The target is the nucleotide exchange factor GrpE from Actinomycetes.

Target sequence: MSGTEQGGTASDHAVETTLETTIADELLDQALAERRALVQLCLYALDRARSAGVVERLEEGLAAIGVTAVRPDGERFDPSRHEAGGTVPTPDASLDGVVAETEVVGFADRGRTLRAPIVTVYTAR

Starting nanobody, numbered sequentially along its chain: EVQLVESGGGVVQPGGSLRLSCVASRIDYSLDIAAWYRQTPGNQRDWLATILDSGTTYYADSVKGRFTVSRDNAKNTVYLQMNSLRPEDTALYYCRDDPNRYWGQGTLVTVSS

A model of the two together, with the target as the first chain:
């Protein structure tokens, strides 16, 4: 319970309100930084998980806080949002520039990219 | 070890044009997916354009319509034609072979009167 028994002039109230806002902002900044650090640890663990069940559980937990997996298989390759890790030739011209496979899953945090997926891209030959 | 060599940078007036080139240092190395980036001091590299070995191209919105990426597979060379240059295009320009993550050393483009 915070102590708010200070004097009631407009100047005193403005000073107290400013200090309380500053402290709240600092605590929020710290919590967001710690959240980002924990998310990065989860991604590190996810990349090294040896079982599909562990991967699924990490992804579910991340999704619950707004950190969602990005697997653009079958979508058009978009170099602004995807990294190419390789190509696969195809005789089908309609597949040129289509993502064949996600090699490393990407992640977004409430719509902001944390890491781009690494994908294999079809190329027409 | 493969090095990518960018060339064609220089000083140009606003509204001018430059053509950049990117070639691998080894004749037996082929560029699969080639991309151009640029960087100003203190900032991350910005993606500009990508070209697949099929010839399909992609452009960032900031340069679409002004920049054209092309390739000559016989010469193992990728080009960036830059038209209607603006002072904000001043940067160090890099090419990259995306599947293999090779960077060039960059070529400086300065757009100023």
């Amino acid at each position: 319970m915070s102590g708010t028994e200070q004097g009631g002039t407009a100047s005193d109230h403005a000073v107290e309100t400013t200090l309380e806002t500053t402290i709240a902002d600092e605590l929020l900044d710290q919590a967001l930084a710690e959240r980002r650090a924990l998310v990065q640890l989860c991604l590190y663990a996810l990349d090294r998980a040896r079982s599909a069940g562990v991967v699924e559980r990490l992804e579910e937990g991340l999704a619950a806080i707004g950190v969602t997996a990005v697997r653009p298989d079958g979508e058009r390759f978009d170099p602004s949002r995807h990294e190419a890790g390789g190509t696969v030739p195809t005789p089908d011209a309609s597949l040129d520039g289509v993502v064949a496979e996600t090699e490393v899953v990407g992640f977004a945090d409430r719509g902001r990219t944390l890491r781009a997926p690494i994908v294999t891209v079809y190329t027409a030959r | 070890e493969v090095q990518l060599v960018e060339s064609g940078g220089g000083v140009v007036q606003p509204g001018g044009s430059l053509r950049l080139s990117c070639v691998a240092s080894r004749i037996d190395y082929s560029l699969d997916i080639a991309a151009w980036y640029r960087q100003t001091p203190g900032n991350q590299r910005d993606w500009l354009a990508t070209i697949l070995d099929s010839g399909t191209t992609y452009y960032a919105d900031s340069v679409k319509g002004r920049f054209t990426v092309s390739r000559d597979n016989a010469k193992n060379t990728v080009y960036l034609q830059m038209n209607s240059l603006r002072p904000e295009d001043t940067a160090l320009y890099y090419c990259r072979d995306d599947p293999n993550r090779y960077w060039g050393q960059g070529t400086l483009v300065t757009v100023s009167s």

All structures and binding effects here are predictions from computer-built interfaces, not measurements.

Is I33L+T50Y+L52K+R101H a neutral change as far as binding goes?

Prediction: No, it is very detrimental. In the starting binder, Ile33 in CDR1 rests on target Thr87, while Thr50 and Leu52 in CDR2 cover target Pro79, Phe77 and Thr123. The mutant cannot be placed reliably on GrpE. Extra bulk and charge may suit this largely nonpolar patch poorly, though no single swap can be blamed.

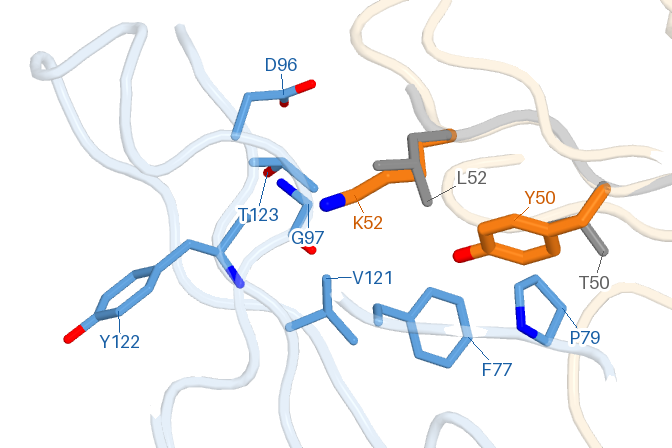
L52K and T50Y are overlaid on the starting pose near target Phe77, Pro79 and Thr123, with old side chains gray, new ones orange and target residues blue. These views use one predicted model apiece and draw its polar contacts as dashes; only those that persist from model to model count as bonds in the text.

Does L52P compromise recognition of the target?

Prediction: Yes, severely. Binder Leu52 lies against target Phe77 and Thr123, and with proline there the model finds no convincing complex. Proline has less reach and restricts the backbone, so it may both remove a hydrophobic contact and distort CDR2.

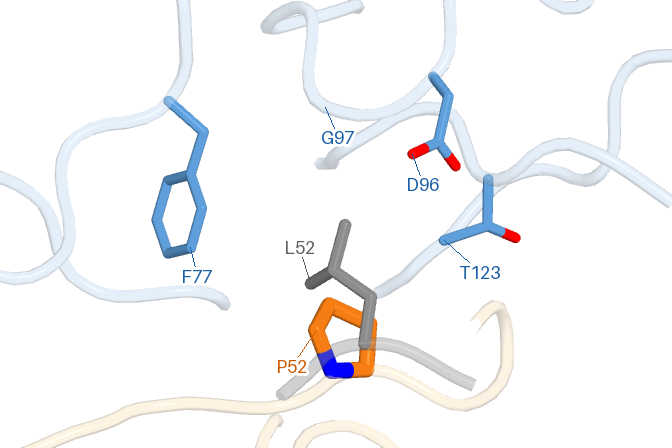
L52P is overlaid on the starting pose beside target Phe77 and Thr123.

What happens to binding when the binder carries D53T+Y58V+D98L?

Prediction: Binding probably deteriorates sharply. Binder Asp53 hydrogen-bonds to target Thr123, Tyr58 leans on target Phe77 and Pro79, and Asp98 only grazes target Ala84. The mutant's position is uncertain. One plausible cause is that valine cannot span the surface an aromatic ring covers.

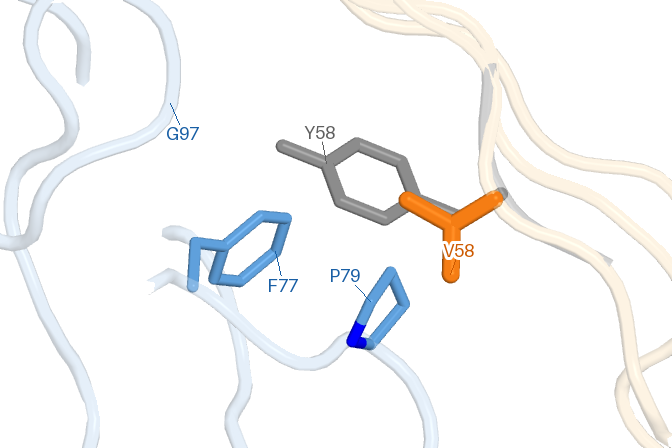
Y58V is overlaid on the starting pose near target Phe77 and Pro79.

Does T50D+S54A+Y58F reduce binding to the target?

Prediction: Yes, it greatly reduces it, and no dependable arrangement emerges. Alanine lacks the hydroxyl that suits binder Ser54 to bonding with target Asp96, and aspartate brings a charge to where binder Thr50 meets target Pro79. Phenylalanine keeps the ring of binder Tyr58, but its own effect cannot be separated out.

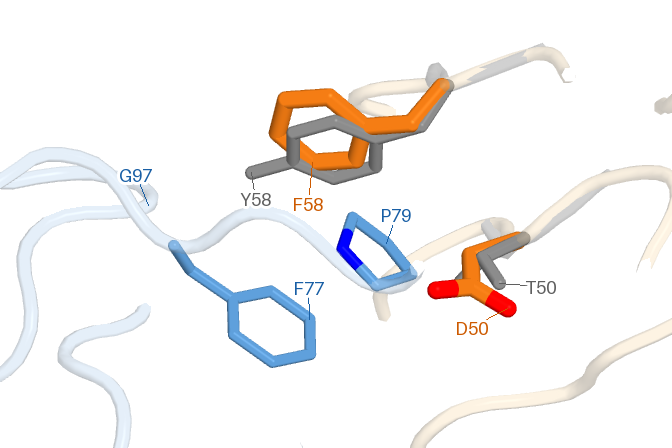
Y58F and T50D are overlaid on the starting pose by target Phe77 and Pro79.

After T56H+D98M+P99N, how well does this binder bind?

Prediction: Probably far less well than before. Binder Thr56 hydrogen-bonds to target Asp96, while Asp98 and Pro99 in CDR3 skim the target stretch from Ala84 to Gly86. Losing that bond or loosening CDR3 could matter, but the mutant's contacts are too uncertain to tell.

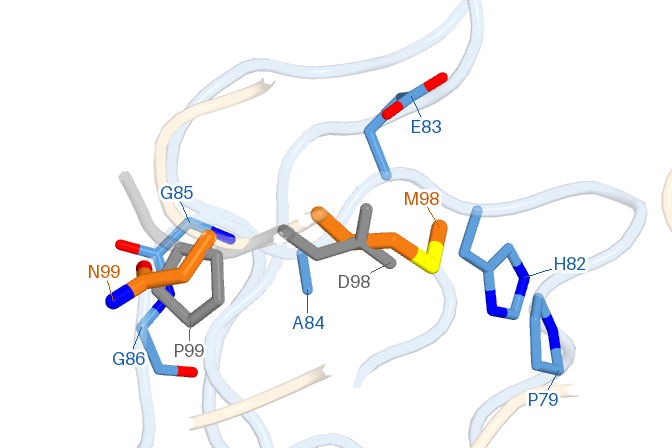
D98M and P99N appear near target Ala84, Gly85 and Gly86.

Is T56R neutral for binding?

Prediction: No, it is detrimental. Arginine might seem a natural partner for target Asp96, yet the mutant has no well-defined position on GrpE. The short binder Thr56 may offer a hydrogen-bond geometry that a long, flexible side chain cannot match. The starting design remains the current lead.

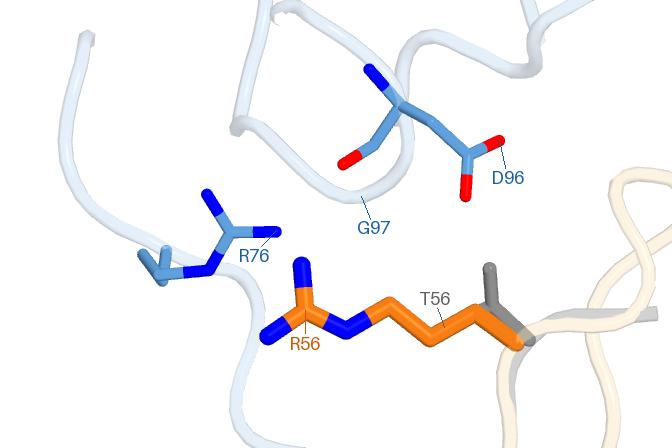
T56R is overlaid on the starting pose beside target Arg76 and Asp96.

Does S30P+D53S+R101K compromise recognition of the target?

Prediction: No, recognition improves, and this mutant becomes the current lead. Binder Arg101 in CDR3 only brushes target Glu83 and Ile118, whereas Lys101 forms a salt bridge with Glu83. Binder Ser53 gives up the hydrogen bond to target Thr123, and position 30 has no lasting contact before or after. The new charge pair is the likeliest benefit, although the swaps are not tested separately.

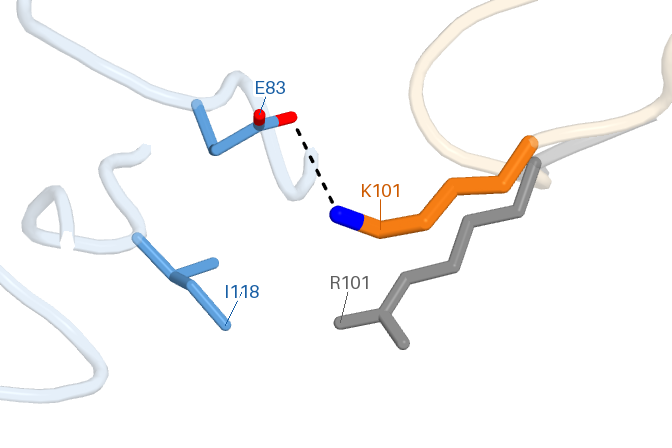
R101K appears with target Glu83 and Ile118.

What happens to binding when the current lead takes on I33M+S54H+K101Y?

Prediction: Binding probably deteriorates badly, and the model settles on no clear complex. Uncharged tyrosine cannot keep the salt bridge to target Glu83. The other swaps alter the binder residues that meet target Thr87 and Asp96, so the damage may be spread across the interface.

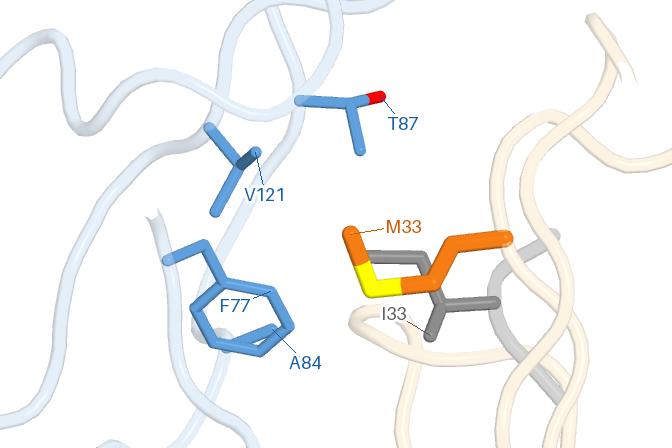
I33M appears among target Phe77, Ala84, Thr87 and Val121.

Does S53R reduce binding to the target?

Prediction: Yes, by a wide margin. Binder Ser53 makes only glancing contact with target Thr123, yet arginine here leaves the nanobody without a reliable placement. With so little contact to lose, the trouble probably comes from the added length or positive charge.

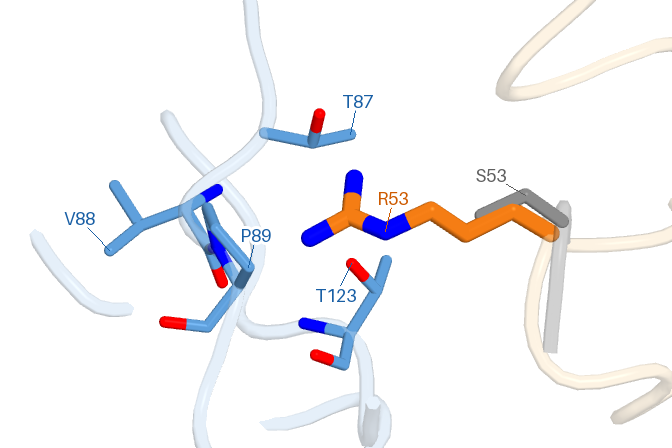
S53R is overlaid on the earlier pose near target Thr87, Pro89 and Thr123.

After P99I, how well does this binder bind?

Prediction: Probably better than before, and the swap joins the current lead. Binder Pro99 sits against target Gly85 and Gly86, and Ile99 keeps both contacts while adding target Ala84. These small residues leave the target backbone accessible, and a branched hydrophobic side chain plausibly covers it more fully than proline does.

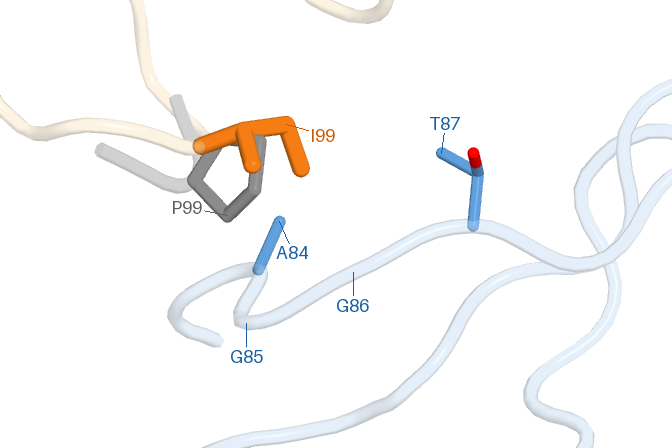
P99I appears alongside target Ala84, Gly85 and Gly86.

Is T50D+L52I+S54N a neutral change for binding?

Prediction: No, it is highly detrimental. These CDR2 positions meet target Pro79, Phe77 and Asp96, respectively, and the mutant yields no trustworthy complex. Aspartate beside Pro79 is again a suspect, but the altered shapes of binder Ile52 and Asn54 could also contribute.

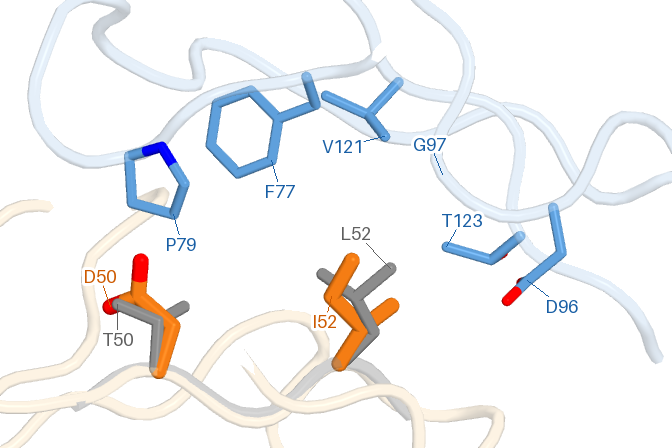
L52I and T50D are overlaid on the earlier pose near target Phe77 and Pro79.

Does D32V+T50N+T56L+I99V compromise recognition of the target?

Prediction: Yes, recognition is badly compromised. Binder Val32 touches target Thr87 and Thr123 but loses the hydrogen bond that Asp32 makes to Thr87, and binder Leu56 loses the bond to target Asp96. Binder Asn50 still meets target Pro79, but the shorter Val99 only skims its patch and Leu52 slips off target Phe77. The new nonpolar contact apparently cannot repay these losses.

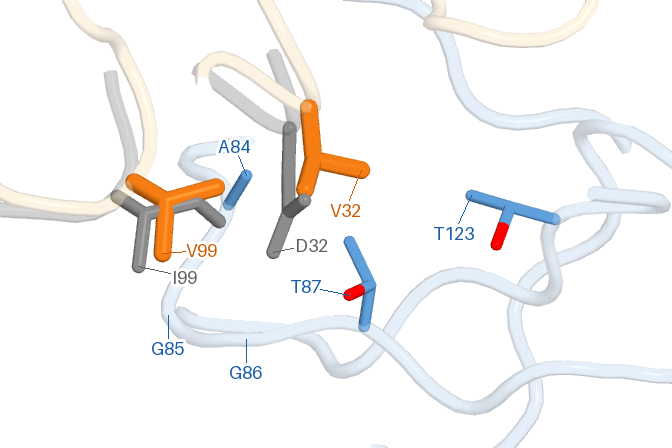
I99V and D32V appear with target Ala84, Gly86, Thr87 and Thr123.

What happens to binding when the binder carries D32E?

Prediction: Binding probably stays level, so the current lead is unchanged. The longer binder Glu32 in CDR1 keeps the hydrogen bond to target Thr87 and reaches target Arg125 for a salt bridge. Binder Tyr58 also gains a hydrogen bond to the backbone of target Gly97. However, binder Leu52 loses its contact with target Phe77, which may cancel these gains.

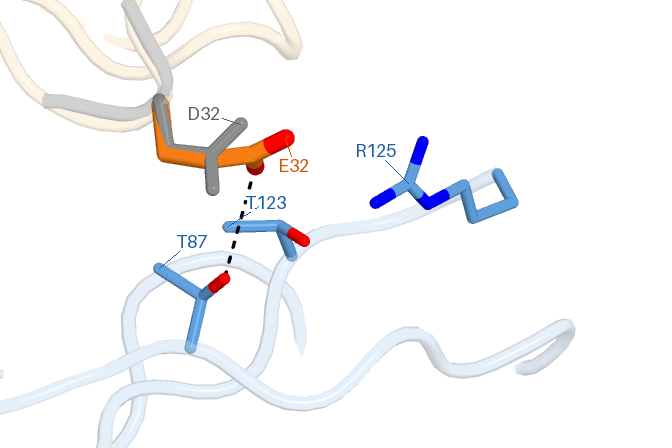
D32E appears beside target Thr87, Thr123 and Arg125.

Does D32N+I33P+Y58M reduce binding to the target?

Prediction: Yes, it reduces it steeply. Binder Asn32 fails to keep the hydrogen bond to target Thr87, and Pro33 stays on Thr87 but trades target Val121 for Ala84. Binder Met58 still covers target Phe77 and Pro79, while Leu52 parts from Phe77. Proline may reshape CDR1, though its share of the loss is unknown.

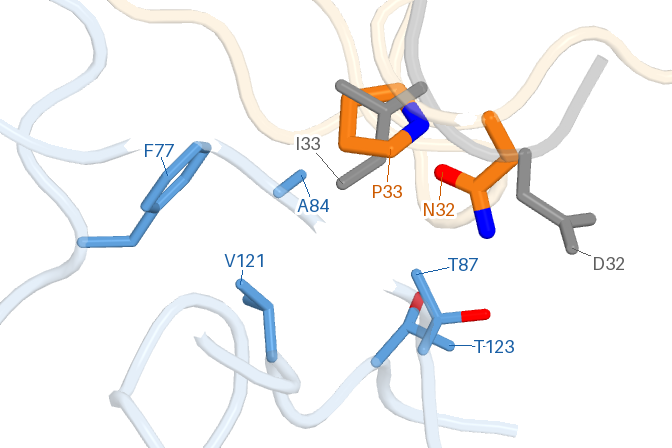
I33P and D32N appear with target Ala84, Thr87 and Val121.

After Y29S+L31I+D32E+S53V, how well does this binder bind?

Prediction: Probably better than before, and all these swaps enter the current lead. Binder Glu32 nestles against target Thr87, hydrogen-bonds to it and pairs with target Arg125. Binder Val53 presses on target Thr123, which serine hardly reaches, and Ile99 gains contact with Thr87. Because D32E alone is neutral, valine's fit against threonine may make the difference, perhaps together with glutamate. Binder positions 29 and 31 have no consistent target contact, but could influence loop shape.

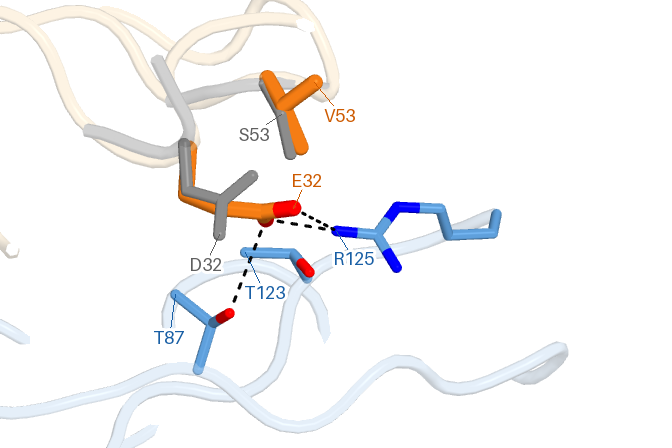
D32E and S53V appear near target Thr87, Thr123 and Arg125.

Is T50E+V53A+S54D+I99L neutral as far as binding goes?

Prediction: No, it is strongly detrimental, leaving the binder's position unresolved. Binder Asp54 would face the like charge of target Asp96, and Glu50 would put an acid against target Pro79. Binder Ala53 offers target Thr123 less surface, while Leu99 branches differently from isoleucine. Any of these could contribute.

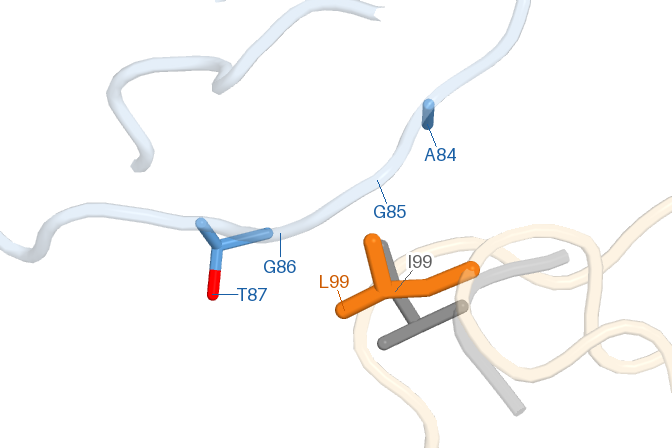
I99L is overlaid on the earlier pose along target Ala84 to Thr87.

Does S54A+Y58H+I99Y compromise recognition of the target?

Prediction: Yes, heavily, and no credible complex forms in the model. Alanine again removes the binder hydroxyl next to target Asp96, and histidine presents a smaller, more polar ring to target Phe77 and Pro79. Tyrosine may also be too bulky for the space binder Ile99 fills.

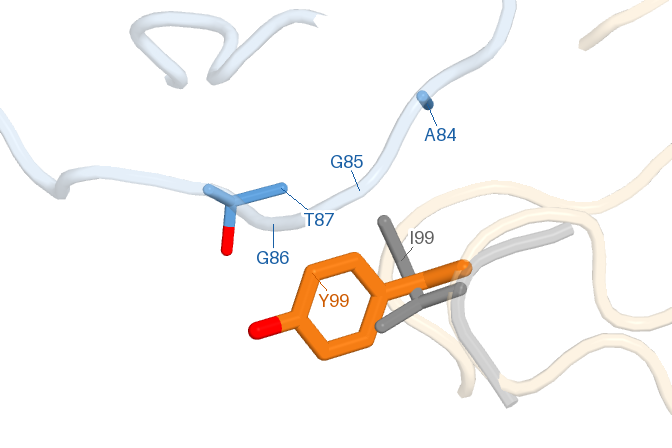
I99Y is overlaid on the earlier pose beside target Ala84 to Thr87.

What happens to binding when the binder carries E32A+L52F+V53S+I99A?

Prediction: Binding probably deteriorates greatly, and the current lead stands. The mutant cannot be positioned with confidence. Shortening binder residues 32, 53 and 99 presumably sacrifices the salt bridge to target Arg125 and close contact around target Thr123 and Thr87, while binder Phe52 may crowd target Phe77.

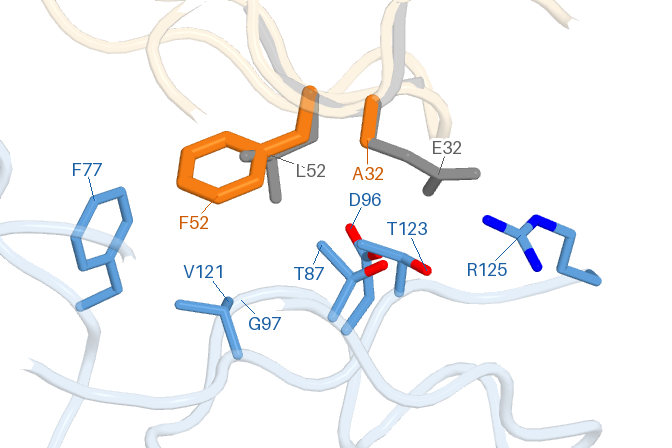
L52F and E32A are overlaid on the earlier pose near target Phe77, Thr87 and Arg125.

The best design overall carries Y29S+S30P+L31I+D32E+D53V+P99I+R101K. Its interface is modelled with confidence, and it is predicted to bind far better than the starting nanobody.

Final sequence: EVQLVESGGGVVQPGGSLRLSCVASRIDSPIEIAAWYRQTPGNQRDWLATILVSGTTYYADSVKGRFTVSRDNAKNTVYLQMNSLRPEDTALYYCRDDINKYWGQGTLVTVSS

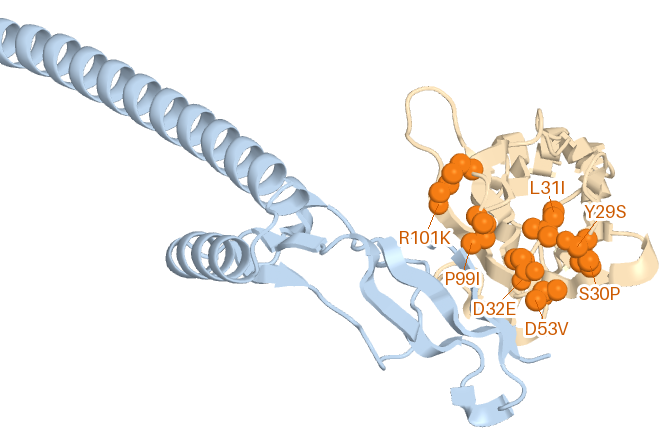
The whole final complex has the target in pale blue and the binder in pale orange, with side chains that differ from the start as orange spheres.

Against this face of GrpE, the predictions favor close nonpolar contact supported by well-placed polar partners. Binder Trp47, Thr50, Leu52 and Tyr58 cover target Phe77, Pro79 and Ser80 with uncharged aliphatic and aromatic surfaces. Branched hydrophobic side chains suit the neighboring patch: binder Ile33 on target Thr87 and Val121, Val53 on target Thr123, and Ile99 on target Ala84, Gly86 and Thr87.

For polar contacts, they favor small hydroxyl side chains at binder positions 54 and 56 facing target Asp96, and lysine at 101 facing target Glu83. Glutamate at binder position 32 reaches target Thr87 and Arg125, although it brings no predicted gain alone.

The clearest things to avoid in the binder are proline at 52 and arginine at 53 or 56, each predicted to hurt on its own. Combined swaps argue more tentatively against acids at 50, replacements for Ser54 or Tyr58, and changes that pull Leu52 away from target Phe77.